Substitutions in a nanobody directed at a Verrucomicrobiales DUF2917 protein

A tryptophan on a β-strand was the most distinctive residue of the site examined on the target, a DUF2917 domain-containing protein from Verrucomicrobiales. Around it lay aliphatic side chains, acidic residues and arginines. All structures and binding outcomes described here were computed, and none was measured.

Target sequence, possibly one domain of the protein: MQTILPNSVLTRFFTKDRSRPQIRRTELSSRGLLTETFSKGGGITCVRGSLWITRNGQPEDILLRAGDRLTCGRRSGFVIEALEDAVVEVVC

Starting nanobody (VHH): EVQLVESGGGLVQAGGSLGLSCSASGLDFSRSLMGWYRQAPGKQREFVARILRSGTPEYADTVKGRFTISRDNAKNTVYLQMNSLKPEDTAVYYCSSHERFGAEYWGQGTLVTVSS

Residues were numbered sequentially along each chain, without an antibody numbering scheme. In the starting model, the target's Trp52 was contacted by binder Leu33 in CDR1, Leu52 in CDR2, and His98 and Arg100 in CDR3. Binder Arg53, Glu58 and Arg100 formed salt bridges with target Asp61, Arg65 and Glu81, respectively. All substitutions were made in the binder, and each candidate was built on and compared with the best design so far, termed the working design.

As a result of Pro57Tyr in CDR2, predicted affinity was neither gained nor lost. Neither proline nor tyrosine made steady contact with the target, so the added ring apparently had no partner. A hydrogen bond from binder His98 to target Arg31 disappeared without evident cost. The starting sequence remained the working design.

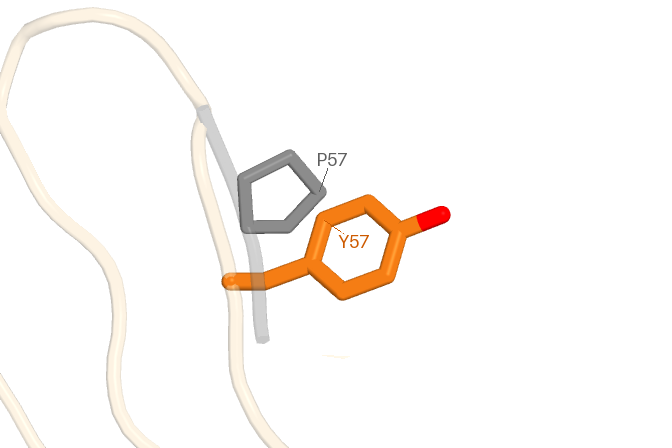
Pro57Tyr, with no target residue near enough to draw; close-ups show the old side chain in gray, the new one in orange and target residues in blue. Only one of the repeated predictions is pictured each time, with dashes for its possible hydrogen bonds; a bond that most other predictions lack is treated as absent in the text.

The Arg50His candidate, also altered in CDR2, was predicted to bind about as well as the working design. Arginine had rested against target Leu63 and Leu83, whereas the shorter histidine reached only Leu63. Binder Arg53 gained contact with target Trp52, and binder His98 again lost its bond to target Arg31. These changes may have balanced, and the substitution was not retained.

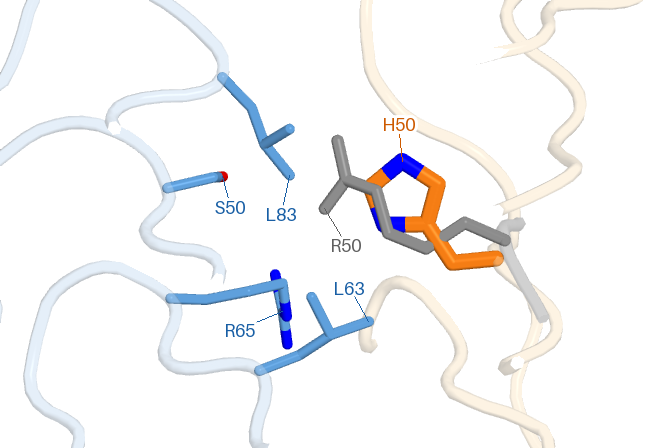
Arg50His with target Ser50, Leu63, Arg65 and Leu83.

The Gly102Ser candidate, altered in CDR3, outperformed the working design in predicted binding. Glycine had only grazed target Arg31 and Glu81, while serine formed a backbone hydrogen bond to that arginine. Since the bond involved the main chain, serine may have helped by steadying a flexible loop. Binder Leu52 also gained contact with target Ile62, and binder Arg53 with target Trp52 and Asp61, although some contacts with target Leu63 and Val79 were lost. This candidate became the working design.

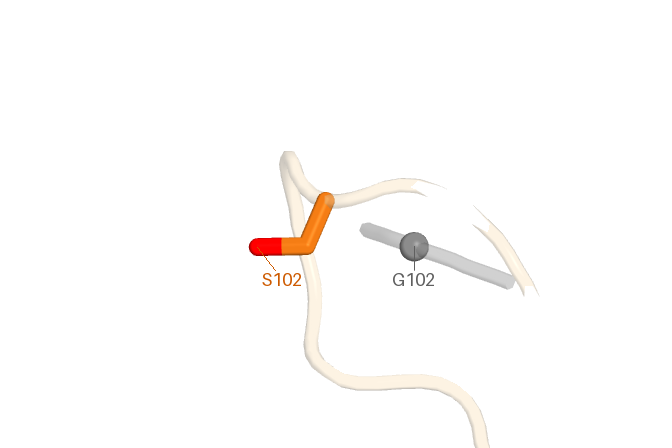
Gly102Ser, with no target residue close enough to be drawn.

The computed verdict on His98Met in CDR3 was reduced binding. Histidine had lain against target Trp52 and hydrogen-bonded to Glu81. Methionine, which cannot donate such a bond, lay against target Arg31 and Leu83 instead. Binder Arg53 and Ser54 also lost hydrogen bonds to target Asp61, suggesting that the cost in this background extended to CDR2. The candidate was set aside.

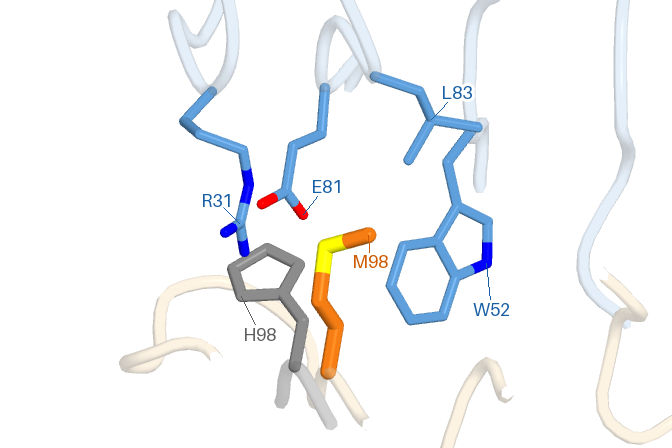
His98Met with target Arg31, Trp52, Glu81 and Leu83.

The combination of Leu52Phe in CDR2 with Ser102Pro and Glu104Asp in CDR3 was a large loss for predicted binding. Phenylalanine exchanged contact with target Ile62 for Leu83. Proline, which restricts the backbone and has no amide hydrogen, lost the bond that serine had made to target Arg31. Aspartate gained a salt bridge with that arginine, evidently too little to compensate. The loss could not be assigned to one substitution, and none was kept.

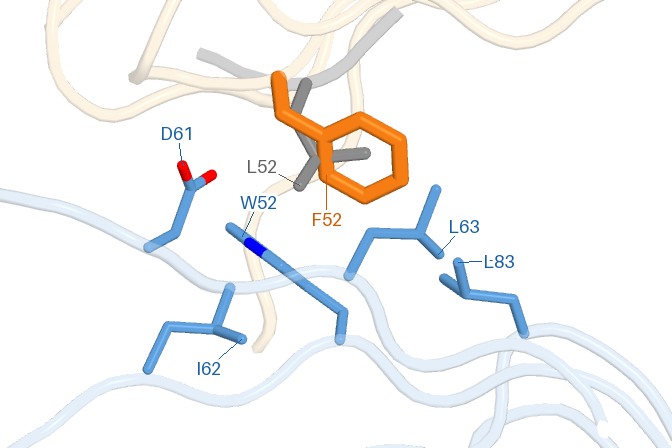
Leu52Phe with target Trp52, Asp61, Ile62, Leu63 and Leu83.

With Arg100Tyr in CDR3, much of the predicted affinity was lost. Arginine had stretched across target Leu33, Trp52, Thr54 and Val79, hydrogen-bonding to Thr54 and the Trp52 backbone and pairing with Glu81. Tyrosine preserved much of the packing and the Thr54 bond, but neither the backbone bond nor the salt bridge. Bulk and a hydroxyl thus seemed a poor replacement for a charged guanidinium group, and arginine stayed.

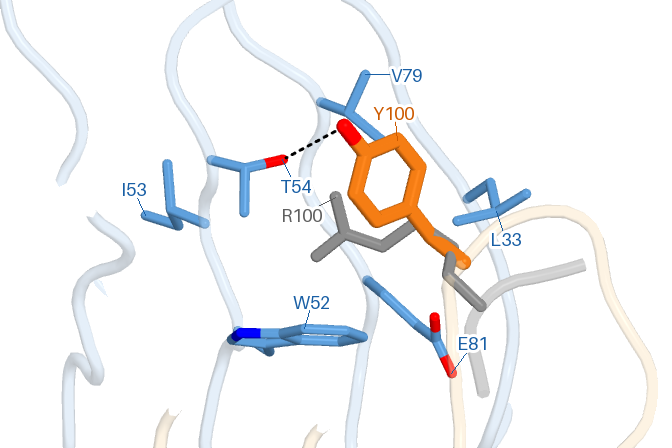
Arg100Tyr with target Leu33, Trp52, Ile53, Thr54, Val79 and Glu81.

The Arg50Lys candidate was predicted to bind far less well. Lysine kept the charge but lost arginine's contact with target Leu83, and binder Ser102 no longer bonded to target Arg31. Because histidine had been tolerated, albeit in the starting background, a flat side-chain end may have mattered more here than charge. The working design was unchanged.

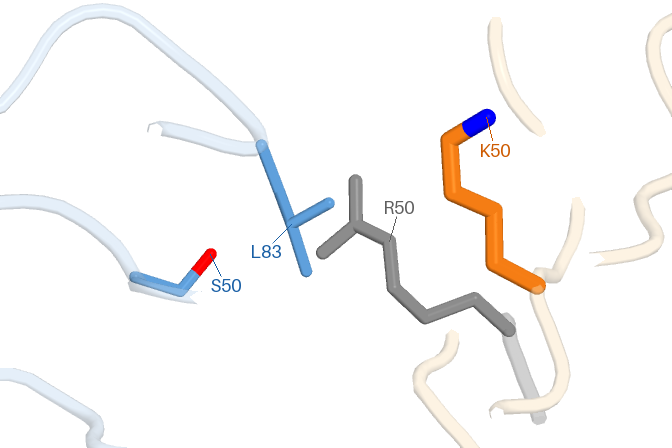
Arg50Lys with target Ser50 and Leu83.

The candidate combining Arg53Gly, His98Leu and Arg100Ser fell far short of the working design in predicted binding. It could not be placed reliably on the target, so its contacts were unknown. The substitutions removed the salt bridges to target Asp61 and Glu81 along with three side chains that had bordered target Trp52. Their separate effects were unresolved, and all were discarded.

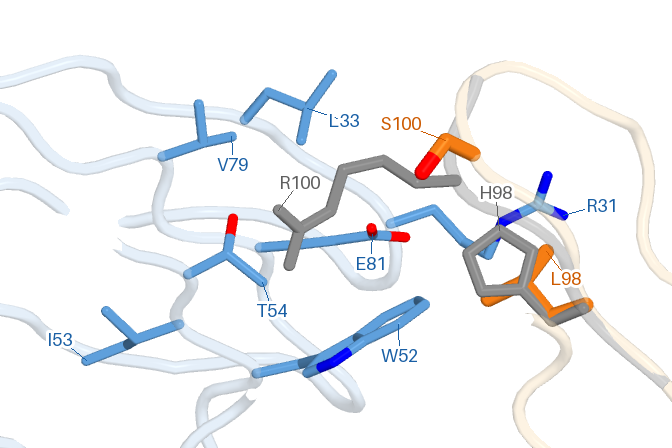
Arg100Ser and His98Leu, laid onto the earlier design's pose, with target Arg31, Leu33, Trp52, Ile53, Thr54, Val79 and Glu81.

For Arg100Ser alone, the computed verdict was weaker binding. Serine still touched target Trp52 but was presumably too short to reach Thr54 and Glu81. Binder Arg53 also lost its salt bridge with target Asp61. The penalty was milder than with tyrosine, perhaps because a small residue was easier to accommodate, but arginine was again retained.

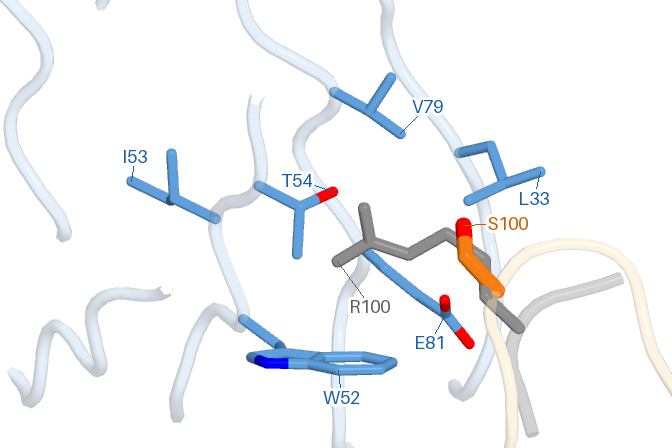
Arg100Ser with target Leu33, Trp52, Ile53, Thr54, Val79 and Glu81.

Leu52Ile in CDR2 was a gain for predicted binding. Both isomers contacted target Trp52, Asp61, Ile62 and Leu63, and the only other change was that binder Glu58 lost contact with target Leu63. The contacts therefore did not explain the gain, although β-branched isoleucine may have fitted more closely or stabilized the local backbone. This candidate became the working design.

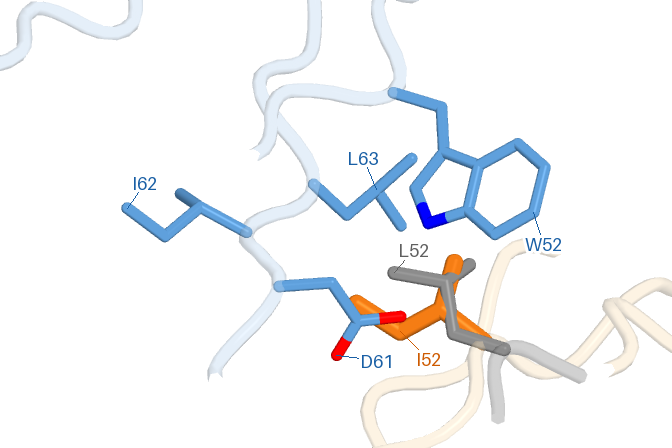
Leu52Ile with target Trp52, Asp61, Ile62 and Leu63.

As a result of Arg31Lys in CDR1, together with Arg50Gly and Thr56Leu in CDR2, predicted affinity fell steeply. The original residues had lightly touched target Trp52 and rested against Leu83 and Leu63, respectively, but the candidate yielded no dependable model of the complex. Removal of binder Arg50 was a plausible contributor, given the lysine result at that position, though it was not isolated. None was carried forward.

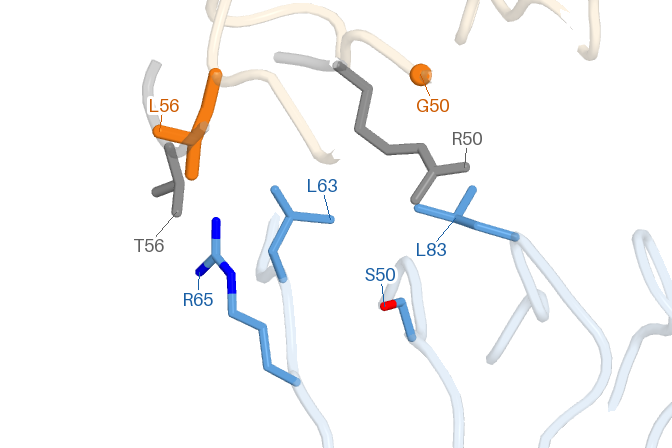
Thr56Leu and Arg50Gly with target Ser50, Leu63, Arg65 and Leu83.

The Glu58Tyr candidate, altered in CDR2, was expected to bind more weakly. Glutamate had hydrogen-bonded to target Ser50 and lain against Arg65, close to the like charge of Glu84. Tyrosine replaced that repulsion with a hydrogen bond and added contact with target Leu63, but lost the bond to Ser50. That bond, or a negative charge near target Arg65, may have been worth more than the new contacts. Glutamate was kept.

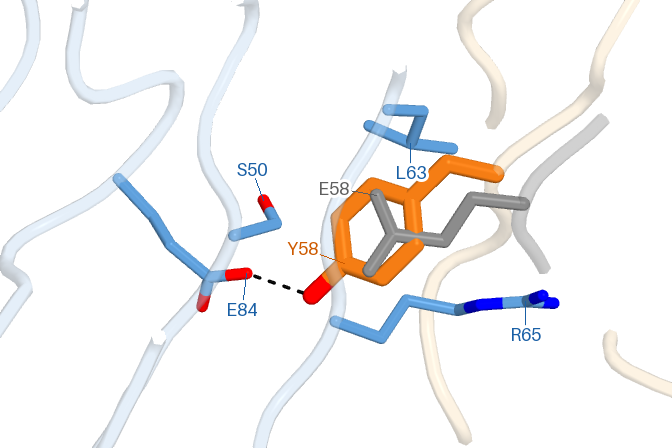
Glu58Tyr with target Ser50, Leu63, Arg65 and Glu84.

In predicted binding, the Leu33Arg candidate greatly underperformed the working design. This CDR1 leucine had sat against target Trp52 and Leu83, and with arginine no reliable binding arrangement emerged. A long, charged side chain was probably ill suited to this hydrophobic patch, and the substitution was dropped.

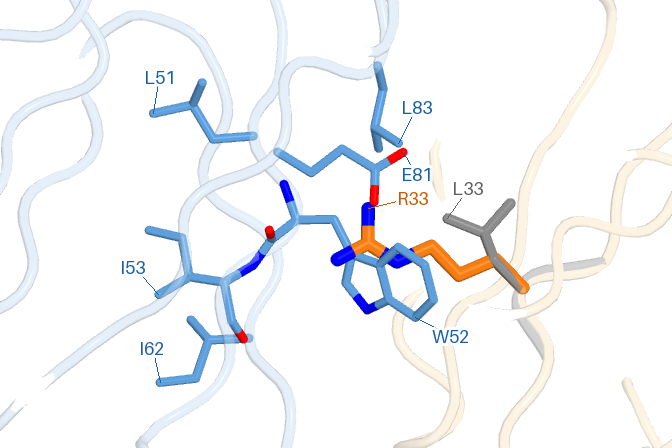
Leu33Arg, superimposed on the earlier design's pose, with target Leu51, Trp52, Ile53, Ile62, Glu81 and Leu83.

The verdict on Arg100Asp was sharply reduced binding in the prediction, with the position of the binder left uncertain. Aspartate lacked arginine's reach toward target Trp52 and Thr54 and would have brought a negative charge near Glu81. Repulsion could explain why it fared so poorly when neutral serine had carried a milder penalty. The working design stood.

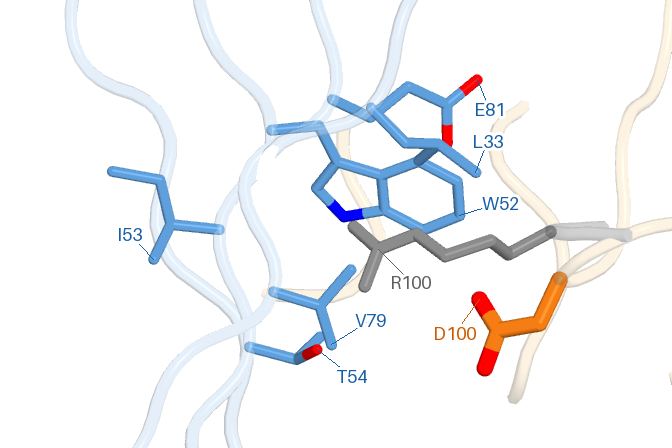
Arg100Asp, laid onto the earlier design's pose, with target Leu33, Trp52, Ile53, Thr54, Val79 and Glu81.

Together, Arg53Tyr and Thr56Ala in CDR2 and His98Met in CDR3 were a gain for predicted binding. Tyrosine gave up the salt bridge with target Asp61, but kept the Trp52 contact and the backbone-mediated bonds to Pro59 and Asp61, and added contact with Glu60. Alanine touched target Leu63 as threonine had, while methionine lay against target Arg31 and Trp52 without the Glu81 bond. Binder Arg31 gained a hydrogen bond to the target's Pro59 backbone, and the binder's Glu99 backbone gained one to target Arg31, which lost its salt bridge with binder Glu104. Because His98Met alone had been unfavorable earlier, it was either context-dependent or outweighed by its companions. All three entered the working design.

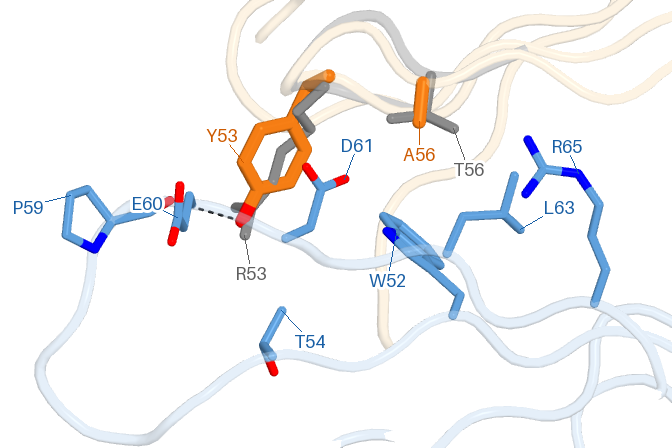
Arg53Tyr and Thr56Ala with target Trp52, Thr54, Pro59, Glu60, Asp61, Leu63 and Arg65.

Ala56Met left predicted affinity essentially where it was. Methionine contacted target Leu63 just as alanine did, and the backbone bond from binder Pro57 to target Arg65 was lost. The position appeared to tolerate a longer side chain without rewarding it, so alanine remained.

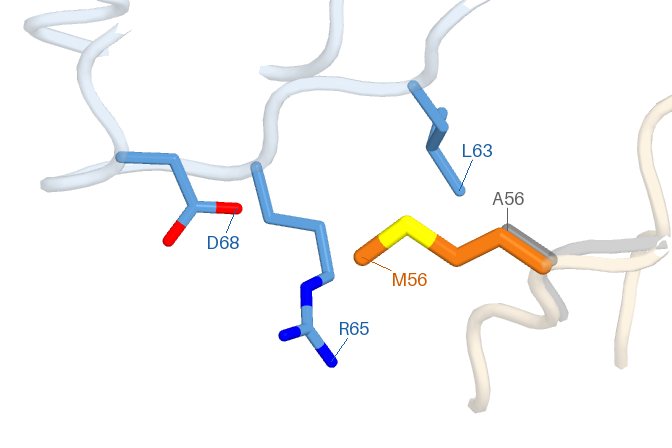
Ala56Met with target Leu63, Arg65 and Asp68.

The candidate carrying the reversions Ile52Leu, Tyr53Arg and Ser102Gly was predicted to bind much more weakly. Leucine kept the same partners, but arginine made no steady contact and glycine lost the backbone bond to target Arg31. Hydrogen bonds from binder Arg31 to target Pro59 and from binder Ser54 to target Asp61 also disappeared. The result agreed with the earlier gains at positions 52 and 102 but did not isolate the value of tyrosine. The reversions were rejected.

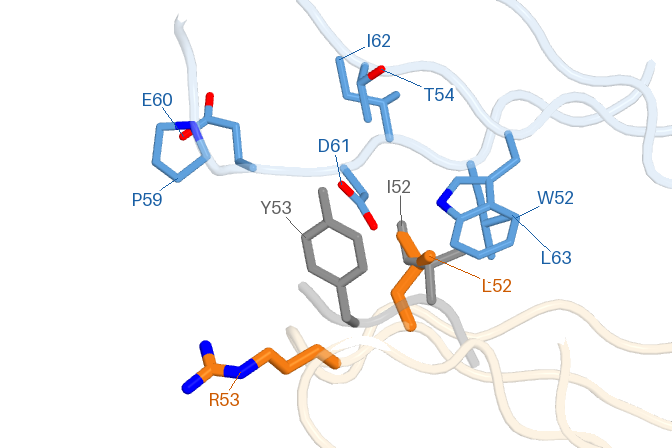
Ile52Leu and Tyr53Arg with target Trp52, Thr54, Pro59, Glu60, Asp61, Ile62 and Leu63.

The candidate with Arg50Leu and Ala56Val in CDR2 and Phe101Pro in CDR3 trailed the working design by a wide margin in predicted binding. Valine preserved contact with target Leu63, but leucine only brushed target Leu83, and proline scarcely reached target Leu33, against which phenylalanine had rested. Binder Arg31 and Glu58 lost their hydrogen bonds as well. Weaker packing at positions 50 and 101 was a likely, though unisolated, cause, and the candidate was discarded.

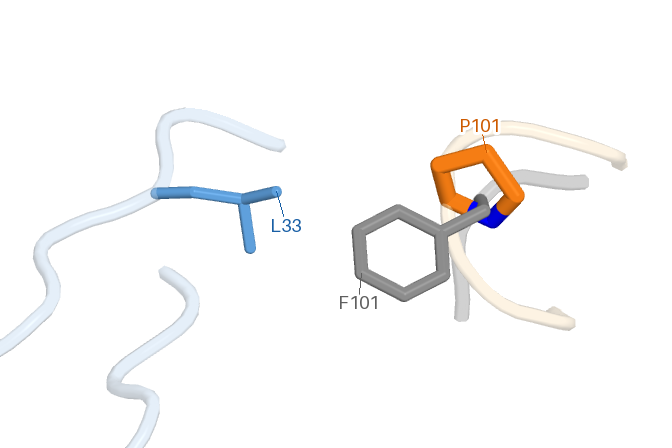
Phe101Pro with target Leu33.

The computed verdict on Arg31Ile in CDR1 was greatly reduced binding. Arginine had hydrogen-bonded to the backbone of target Pro59, whereas isoleucine made only glancing contact with target Trp52. A short, nonpolar side chain could not supply that bond, which probably contributed to the loss. Arginine was retained.

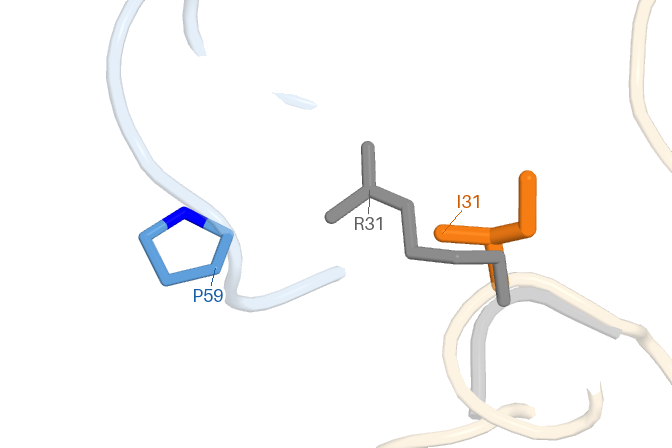
Arg31Ile with target Pro59.

The best design overall carried Leu52Ile, Arg53Tyr, Thr56Ala, His98Met and Gly102Ser. It was predicted to bind far better than the starting nanobody, and its interface was modelled with confidence.

Final sequence: EVQLVESGGGLVQAGGSLGLSCSASGLDFSRSLMGWYRQAPGKQREFVARIIYSGAPEYADTVKGRFTISRDNAKNTVYLQMNSLKPEDTAVYYCSSMERFSAEYWGQGTLVTVSS

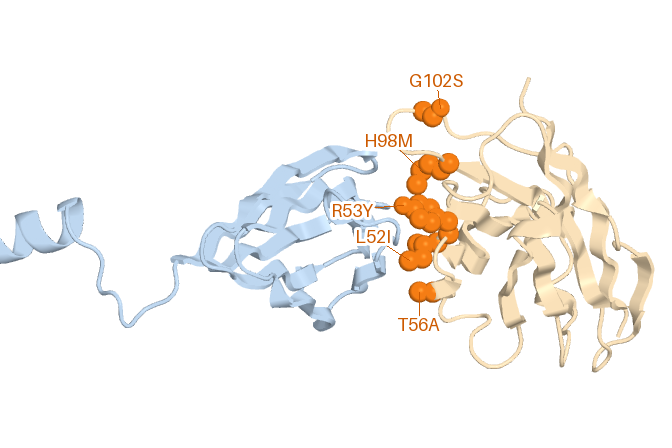
The whole final complex, with the target in pale blue, the binder in pale orange and side chains differing from the start as orange spheres.

Overall, the predictions favored a binder that surrounded target Trp52 with nonpolar surface and satisfied the polar groups nearby. They preferred binder Leu33 against target Trp52 and Leu83, isoleucine over leucine at binder position 52, and the long, cationic Arg100 reaching target Thr54 and Glu81. Other supported binder residues were Arg31 as a donor to the target's Pro59 backbone, Arg50 beside target Leu83, Glu58 near target Ser50 and Arg65, and Ser102 with its backbone bonded to target Arg31. Binder Tyr53, Ala56 and Met98 were favored only as a set, while Ser54 and Phe101 made contacts that were never tested singly. Extra bulk at binder positions 56 and 57 brought no predicted benefit. The predictions argued against arginine at binder position 33, isoleucine at 31, lysine at 50, tyrosine at 58, and a short, aromatic or acidic replacement for Arg100.